# Design review: a nanobody against a phage gp6-like connector protein

The target was the phage gp6-like head-tail connector protein from *Paracoccus*.

Target sequence: MIISLGEMRDDLRVTSDAEDAQILSYMQAAQSMIEGWIGRPVYRSIEDLPLVGAPDYDPYQIVADGAIVVALKKLVNSMYDEERGASGSTSEDAVPPASVRALLARYRVFYRLPVVPISGVL

Starting nanobody, numbered sequentially rather than by an antibody scheme: QVQLVESGGGLVQAGGSLRLSCAASGFTVSKYLMAWFRRAPGKEREFVAYIASTSGSTEYTDSVKGRFTISRDHAKNTVSLQMNSLRPEDTAVYYCAKYSPNAPSNSVYWGQGTRVTVSA

The predicted pose of the binder on its target:
Amino acid sequence: MIISLGEMRDDLRVTSDAEDAQILSYMQAAQSMIEGWIGRPVYRSIEDLPLVGAPDYDPYQIVADGAIVVALKKLVNSMYDEERGASGSTSEDAVPPASVRALLARYRVFYRLPVVPISGVL
Amino acid sequence: QVQLVESGGGLVQAGGSLRLSCAASGFTVSKYLMAWFRRAPGKEREFVAYIASTSGSTEYTDSVKGRFTISRDHAKNTVSLQMNSLRPEDTAVYYCAKYSPNAPSNSVYWGQGTRVTVSA
Repeated sequence: MIISLGEMRDDLRVTSDAEDAQILSYMQAAQSMIEGWIGRPVYRSIEDLPLVGAPDYDPYQIVADGAIVVALKKLVNSMYDEERGASGSTSEDAVPPASVRALLARYRVFYRLPVVPISGVL
Repeated sequence: QVQLVESGGGLVQAGGSLRLSCAASGFTVSKYLMAWFRRAPGKEREFVAYIASTSGSTEYTDSVKGRFTISRDHAKNTVSLQMNSLRPEDTAVYYCAKYSPNAPSNSVYWGQGTRVTVSA
């Protein structure tokens, strides 16, 4: 995950670990939405990045920065509030909220270039 | 059908070690975020550790960092929790959990749990 479960609890201002299983579920869904929107897999740190040649390597893979972390926190807050009956947010749209989209705009990949195979023994 | 079967619990003295195992069937462990949670007597279920689906990156609750190690075995389709330097406060029922990505309503599958008792 891009941030720790403890960090996410702190952001939600939750003082108990009773909802940890559900919060971890929201964090996974939020990361999936971000990756789908920007068209890129996102990793917590450079040590987590797949190496070139690995099965899960993606030439558009990135490490999360502060803007991506804030985007994740906003999405998780929205999911947390919605499931507790809070109003003021709709999850009916197929796109992230406008505030999240503004944070992610610079990272979006709209068009992928074909990967040309090159021997690693060059 | 998804099934999670935990094993390896028991009674151990403080400072001892146990290895918990979670045998999974009906899915491939490496494709999903897998987690260990625990419930101590009179407490709510709390997070212990997870291993991420793609990167294999791990996170631990602070009280177990440096003592517990989560791992997965691709060939056996299992998730394990190696527990070293056990303390009486680690006494709990330990649960294996599978997280389904992108599943809106059915995101967590739980095992039956395995009991760990750490005596002083």

All structures and binding effects described here were computed, and none was measured.

## 1. Ala103 to Pro and Val108 to Ile

Neither Ala103 nor Val108, both in the binder's CDR3, had a steady contact with the target. Changing them to Pro and Ile was expected to improve binding, and this mutant became the reference, the design to beat.

Pro103 packed against target Ala29 and Ser32, and Ile108 reached target Ala21, while binder Asn102 lost its hydrogen bond to target Ser32. Added nonpolar contact along the helix probably outweighed that loss, though neither substitution was tried alone.

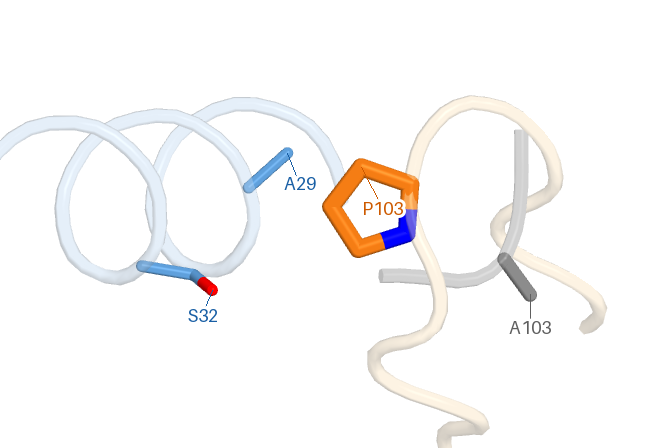
Ala103 to Pro beside target Ala29 and Ser32, with the old side chain gray, the new one orange and target residues blue. Throughout, dashed lines are the polar contacts of just the one model drawn; a bond that most other predictions lack is treated as absent in the text.

## 2. Ala52 to Asp

Ala52, in CDR2, made no lasting contact with the target. By the model's reckoning, the Asp mutant was a stronger binder than the reference, and it took over that role.

Asp52 formed a hydrogen bond to the backbone of target Met1, and binder Ser57 gained one to target Asp48. A short carboxylate probably suited the start of the target chain because it could accept a hydrogen bond, which a methyl group cannot.

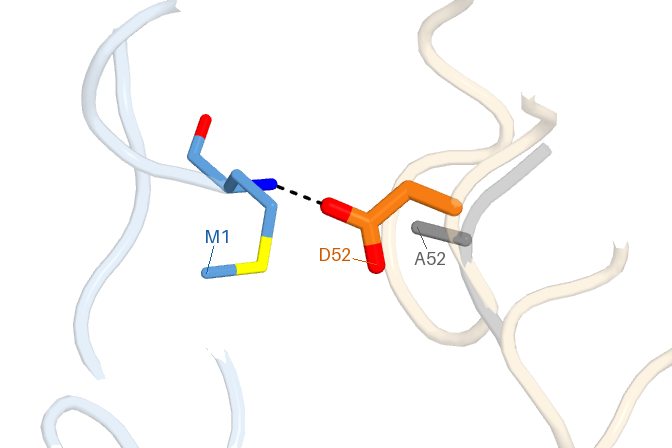
Ala52 to Asp beside target Met1.

## 3. Asp52 to Gly and Ser105 to Gly

Asp52 bonded to the backbone of target Met1, while CDR3 Ser105 lay against target Ser25 and made a backbone hydrogen bond with it. Versus the reference, the double Gly mutant was predicted to be much the weaker binder and was set aside.

It could not be placed reliably on the target. Losing the carboxylate and loosening two loops were both plausible causes, but their effects could not be separated.

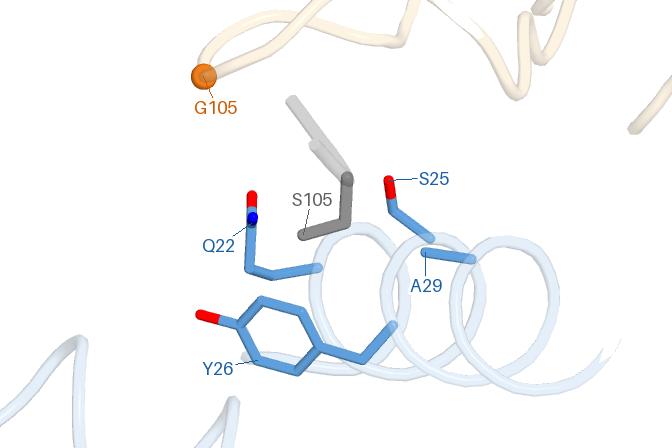
Ser105 to Gly, overlaid on the earlier pose, with target Gln22, Ser25, Tyr26 and Ala29.

## 4. Asp52 to Gly and Ile108 to Val

Asp52 held the backbone of target Met1, and Ile108 rested on target Ala21 and Ser25. In the computational screen, shortening them to Gly and Val was predicted to weaken binding greatly, so the reference stood.

Neither new residue kept a steady contact, and the bond from binder Ser57 to target Asp48 disappeared. Both residues seemed too short to reach their former partners, although the share of each in the loss was unknown.

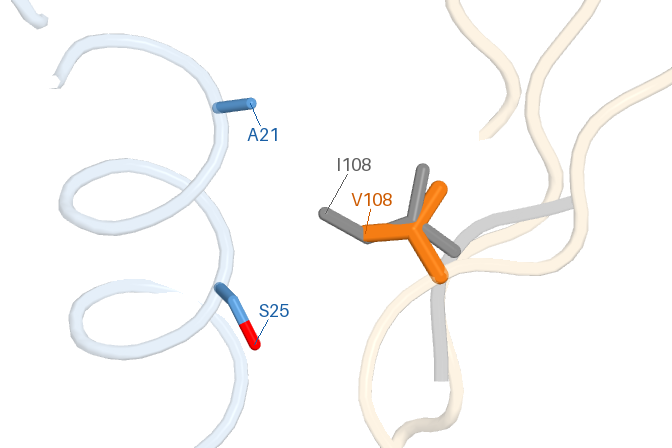
Ile108 to Val beside target Ala21 and Ser25.

## 5. Pro103 to Asn

In the reference, CDR3 Pro103 only grazed target Ser32 and Glu92. With Asn in its place, the modelled complex appeared about as stable as before, and Pro was retained.

Asn103 found no steady partner, but binder Pro101 settled against target Gln28 and binder Ser107 hydrogen-bonded to target Ser25. The loop apparently compensated, which suggested that Pro103 was not essential.

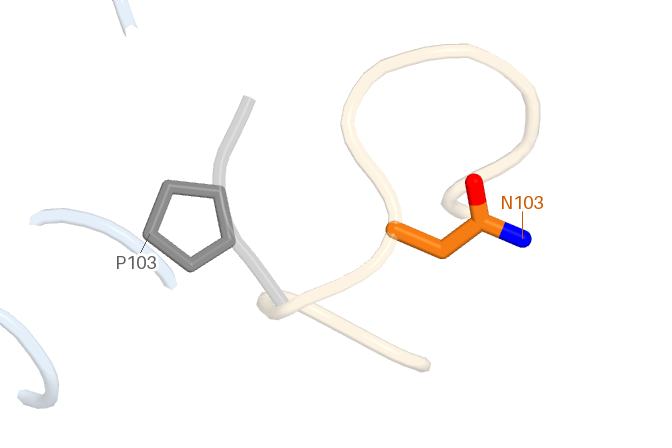
Pro103 to Asn, with the old binder overlaid on the new pose and no target residue near enough to draw.

## 6. Glu59 to Arg

Glu59, in CDR2, lay against target Ser4 and Leu5 and hydrogen-bonded to the latter's backbone. When Arg was tried, predicted binding dropped sharply, and Glu stayed.

No dependable binding pose emerged. The carboxylate had probably accepted a hydrogen bond from a backbone amide, a role that the longer, positively charged Arg could not fill.

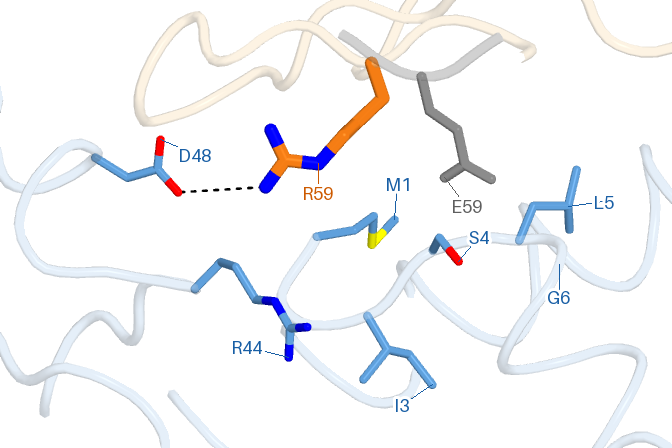
Glu59 to Arg among target residues including Ser4, Leu5, Gly6 and Arg44.

## 7. Asn106 to Val

Asn106, in CDR3, had no persistent target contact. Substituting Val was expected to improve binding, and the mutant became the new reference.

Val106 packed against target Ser25, Gln28 and Ala29, and binder Tyr99 also gained contact with that Gln28. A compact nonpolar residue may have fitted this helix face more easily than a polar amide with no partner.

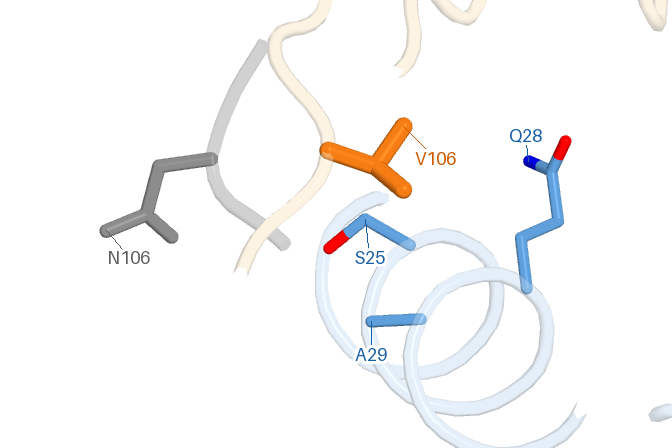
Asn106 to Val, with the old binder overlaid on the new pose, beside target Ser25, Gln28 and Ala29.

## 8. Ser105 to Asp

At this stage, CDR3 Ser105 just brushed target Ala29. The model judged the Asp mutant a weaker binder than the reference, and it was not kept.

Asp105 made no steady contact. Binder Val106 lost its packing against target Gln28 and Ala29 but gained a backbone hydrogen bond to target Ser25, while binder Pro103 picked up target Ala29. The added charge may have pushed the loop into a less favorable arrangement.

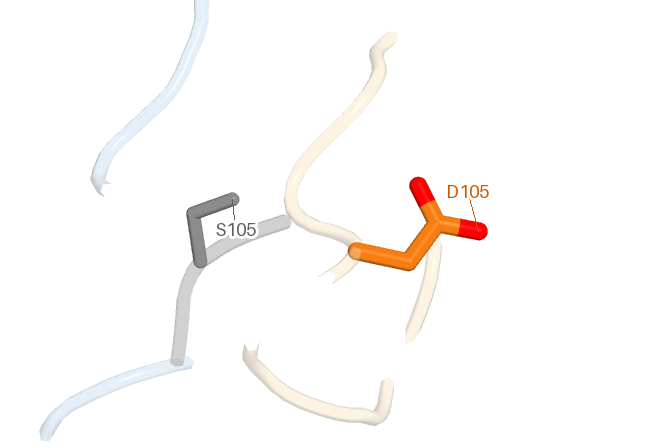
Ser105 to Asp, with the old binder overlaid on the new pose and no target residue within drawing range.

## 9. Tyr99 to Phe and Pro104 to Gly

In CDR3, Tyr99 hydrogen-bonded to the backbone of target Ala21 and leaned on target Leu24, Ser25 and Gln28, while Pro104 skimmed target Ala29. Against the reference, the mutant with Phe99 and Gly104 was predicted to be the weaker binder and was dropped.

Phe99 kept the packing but lacked the hydroxyl for the hydrogen bond, and Gly104 had no stable contact. Either substitution could have contributed.

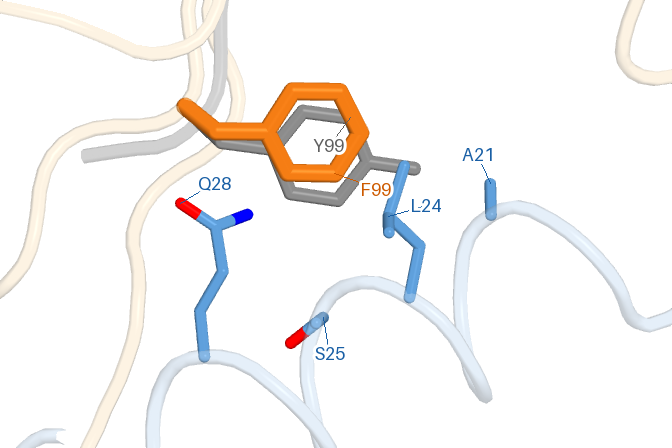
Tyr99 to Phe beside target Ala21, Leu24, Ser25 and Gln28.

## 10. Pro104 to Gly

Pro104, with its marginal contact to target Ala29, was next changed alone. The screen predicted that Gly would weaken binding, so Pro remained.

Gly104 again had no steady partner, and so small a change in contacts did not explain the result. The proline ring may have helped by restraining CDR3, which Gly would leave more flexible.

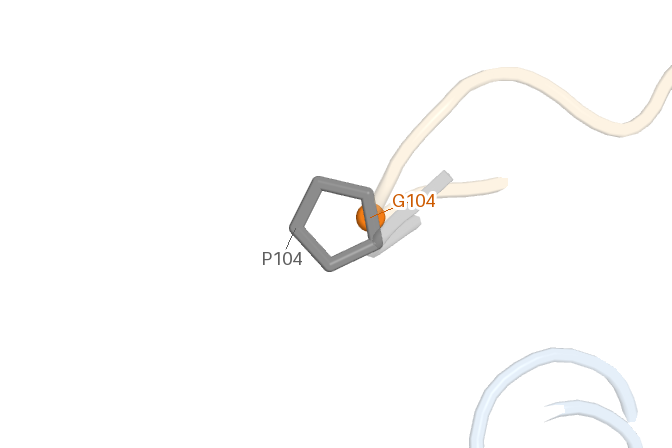
Pro104 to Gly, with no target residue close enough to show.

## 11. Leu33 to Thr and Ile108 to Val

Leu33, in CDR1, sat against target Met1, Leu24 and Gln28, and CDR3 Ile108 against target Ala21 and Ser25. Carrying Thr33 and Val108, the modelled complex appeared far less stable than the reference, which was kept.

The mutant had no trustworthy pose. Both substitutions trimmed nonpolar side chains, and Thr also brought a hydroxyl to a largely hydrophobic patch. Poorer packing was a likely cause, but could not be assigned to one site.

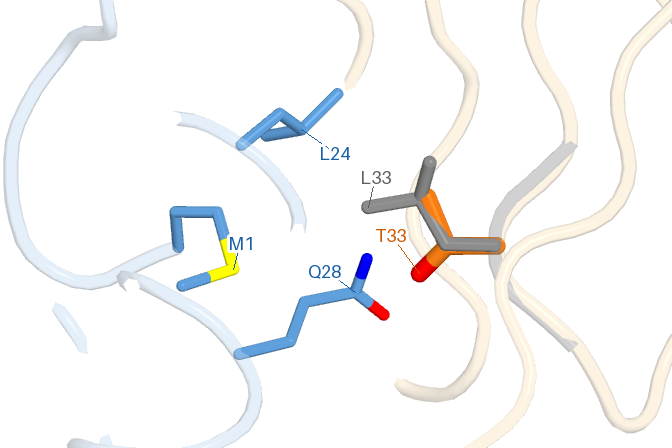
Leu33 to Thr, overlaid on the earlier pose, with target Met1, Leu24 and Gln28.

## 12. Asp52 to Tyr and Val106 to Ala

Asp52 bonded to the backbone of target Met1, and Val106 touched target Ser25, Gln28 and Ala29. Tyr and Ala were tried together; binding fell steeply, per the model, and neither was adopted.

No reliable pose was available to interpret. A bulky ring replacing the carboxylate may have disrupted the fit at target Met1, though the effect of Ala106 was not isolated.

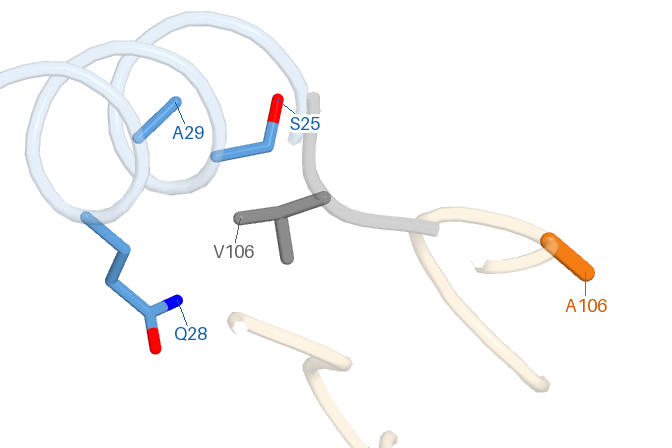
Val106 to Ala, overlaid on the earlier pose, with target Ser25, Gln28 and Ala29.

## 13. Tyr99 to Phe

Tyr99 combined a hydrogen bond to the backbone of target Ala21 with packing against target Leu24, Ser25 and Gln28. On its own, the substitution to Phe was expected to weaken binding, leaving the reference unchanged.

Phe99 lay against target Ala21, Leu24 and Ser25 without the hydrogen bond. The hydroxyl therefore seemed useful, at least in this version of the loop.

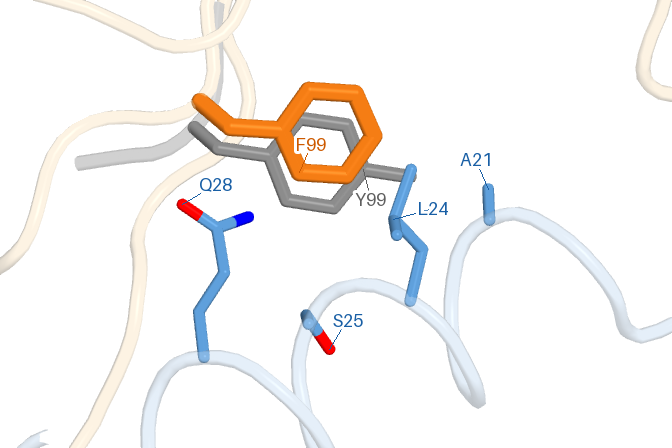
Tyr99 to Phe with target Ala21, Leu24, Ser25 and Gln28.

## 14. Ser55 to Gly and Val106 to Leu

CDR2 Ser55 rested on target Asp48, and CDR3 Val106 on target Ser25, Gln28 and Ala29. By the model's estimate, the mutant with Gly55 and Leu106 bound more weakly than the reference, and it was discarded.

Gly55 made only glancing contact with target Tyr43, Asp48 and Asp56, while Leu106 packed against target Tyr26 and Ala29. Leu may have been too large for the site Val occupied, or Gly may have loosened CDR2.

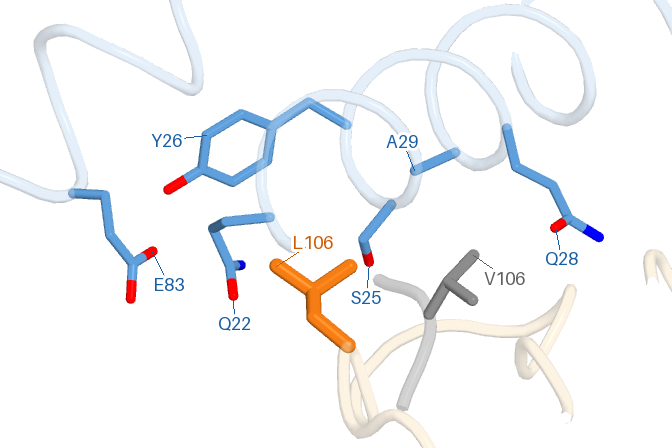
Val106 to Leu among target residues including Ser25, Tyr26, Gln28 and Ala29.

## 15. Glu59 to Ile

Glu59 contacted target Ser4 and Leu5, with a hydrogen bond to the Leu5 backbone. Compared with the reference, the Ile mutant was predicted to be a far weaker binder and was not carried forward.

Like the Arg mutant, it could not be positioned with confidence. Neither side chain could accept a hydrogen bond, which pointed to the carboxylate as the important feature.

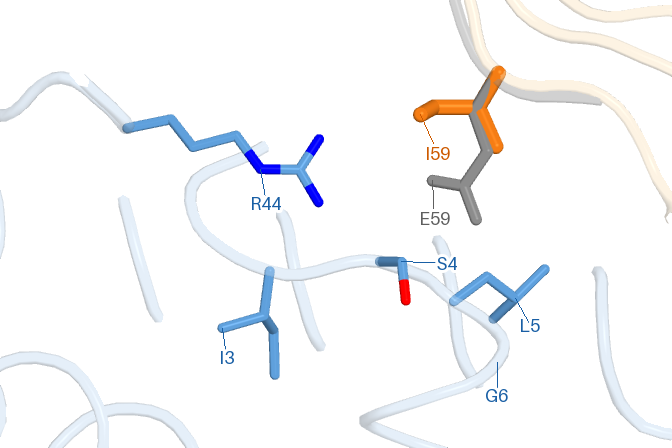
Glu59 to Ile, overlaid on the earlier pose, with target Ile3, Ser4, Leu5, Gly6 and Arg44.

## 16. Tyr99 to Phe and Val106 to Gly

Tyr99 bonded to the backbone of target Ala21 and touched target Leu24, Val106 touched target Ala29, and both met target Ser25 and Gln28. In the screen, Phe99 with Gly106 was predicted to strengthen binding, and this mutant became the reference.

Phe99 packed against target Ala21, Leu24 and Ser25, while Gly106 only grazed target Ser25 and Ala29. Binder Pro101 gained contact with target Gln28 and Ser32, and binder Ser105 gained a backbone hydrogen bond to target Ser25.

Since Phe99 alone had been unfavorable, Gly106 made the difference in that background. Its small size and flexible backbone probably let neighboring residues settle onto the helix. Gly106 was never tried with Tyr99.

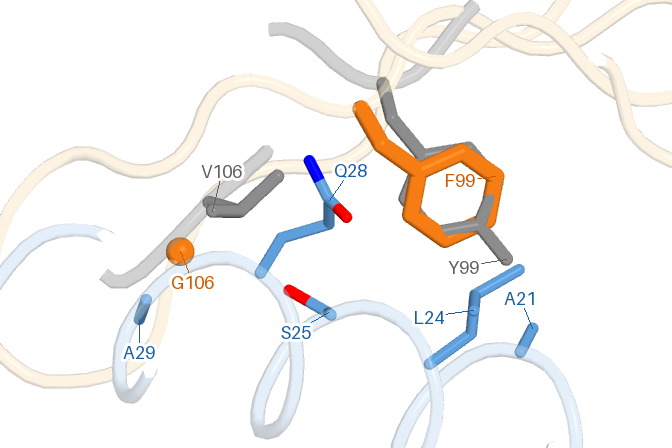
Tyr99 to Phe and Val106 to Gly beside target Ala21, Leu24, Ser25, Gln28 and Ala29.

## 17. Ser55 to Ala

Ser55, in CDR2, lay against target Asp48. Carrying Ala there, the computed complex appeared about as stable as the reference, so Ser was retained.

Ala55 preserved the packing, although binder Ser57 lost its hydrogen bond to target Asp48. Neither that bond nor the Ser55 hydroxyl seemed to contribute much.

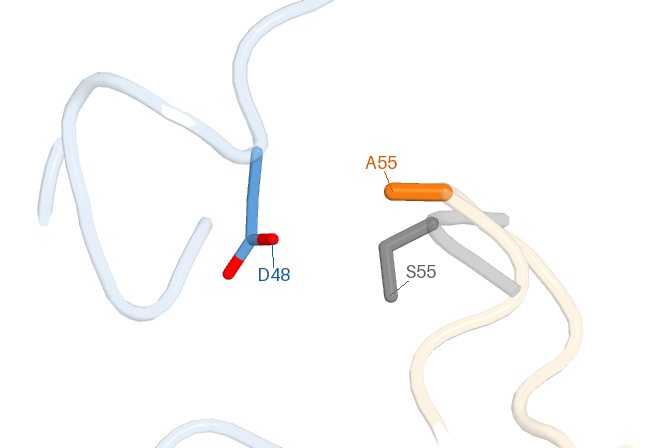
Ser55 to Ala beside target Asp48.

## The final design and what the target favored

Mutant 16 was the best overall, with a confidently modelled interface and far better predicted binding than the starting nanobody. It carried Ala52 to Asp, Tyr99 to Phe, Ala103 to Pro, Asn106 to Gly and Val108 to Ile.

Final sequence: QVQLVESGGGLVQAGGSLRLSCAASGFTVSKYLMAWFRRAPGKEREFVAYIDSTSGSTEYTDSVKGRFTISRDHAKNTVSLQMNSLRPEDTAVYYCAKFSPNPPSGSIYWGQGTRVTVSA

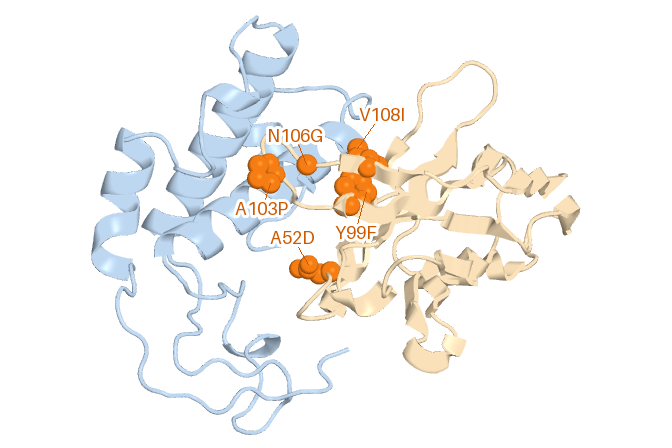
The final complex, with the target pale blue, the binder pale orange and side chains that differ from the start as orange spheres.

The predictions favored carboxylates at binder positions 52 and 59, hydrogen-bonded to the backbone of target Met1 and Leu5. Every mutant that removed either fared far worse.

They also favored nonpolar cover over the target helix from Asp20 to Gln28, supplied by binder Leu33, an aromatic ring at 99 and Ile108. The evidence for 33 and 108 came only from paired substitutions. Binder Phe37, Phe47, Tyr50 and Trp110 completed this surface but were never varied.

In CDR3, the preference was for Pro104, Ser105 and a compact residue at 106: Val alongside Tyr99 or, better, Gly alongside Phe99. Binder position 103 tolerated Asn, and 55 tolerated Ala. The predictions argued against Arg or Ile at 59, Gly at 104, Asp at 105, shortening 33 and 108 together, and removing the Tyr99 hydroxyl while Val106 remained.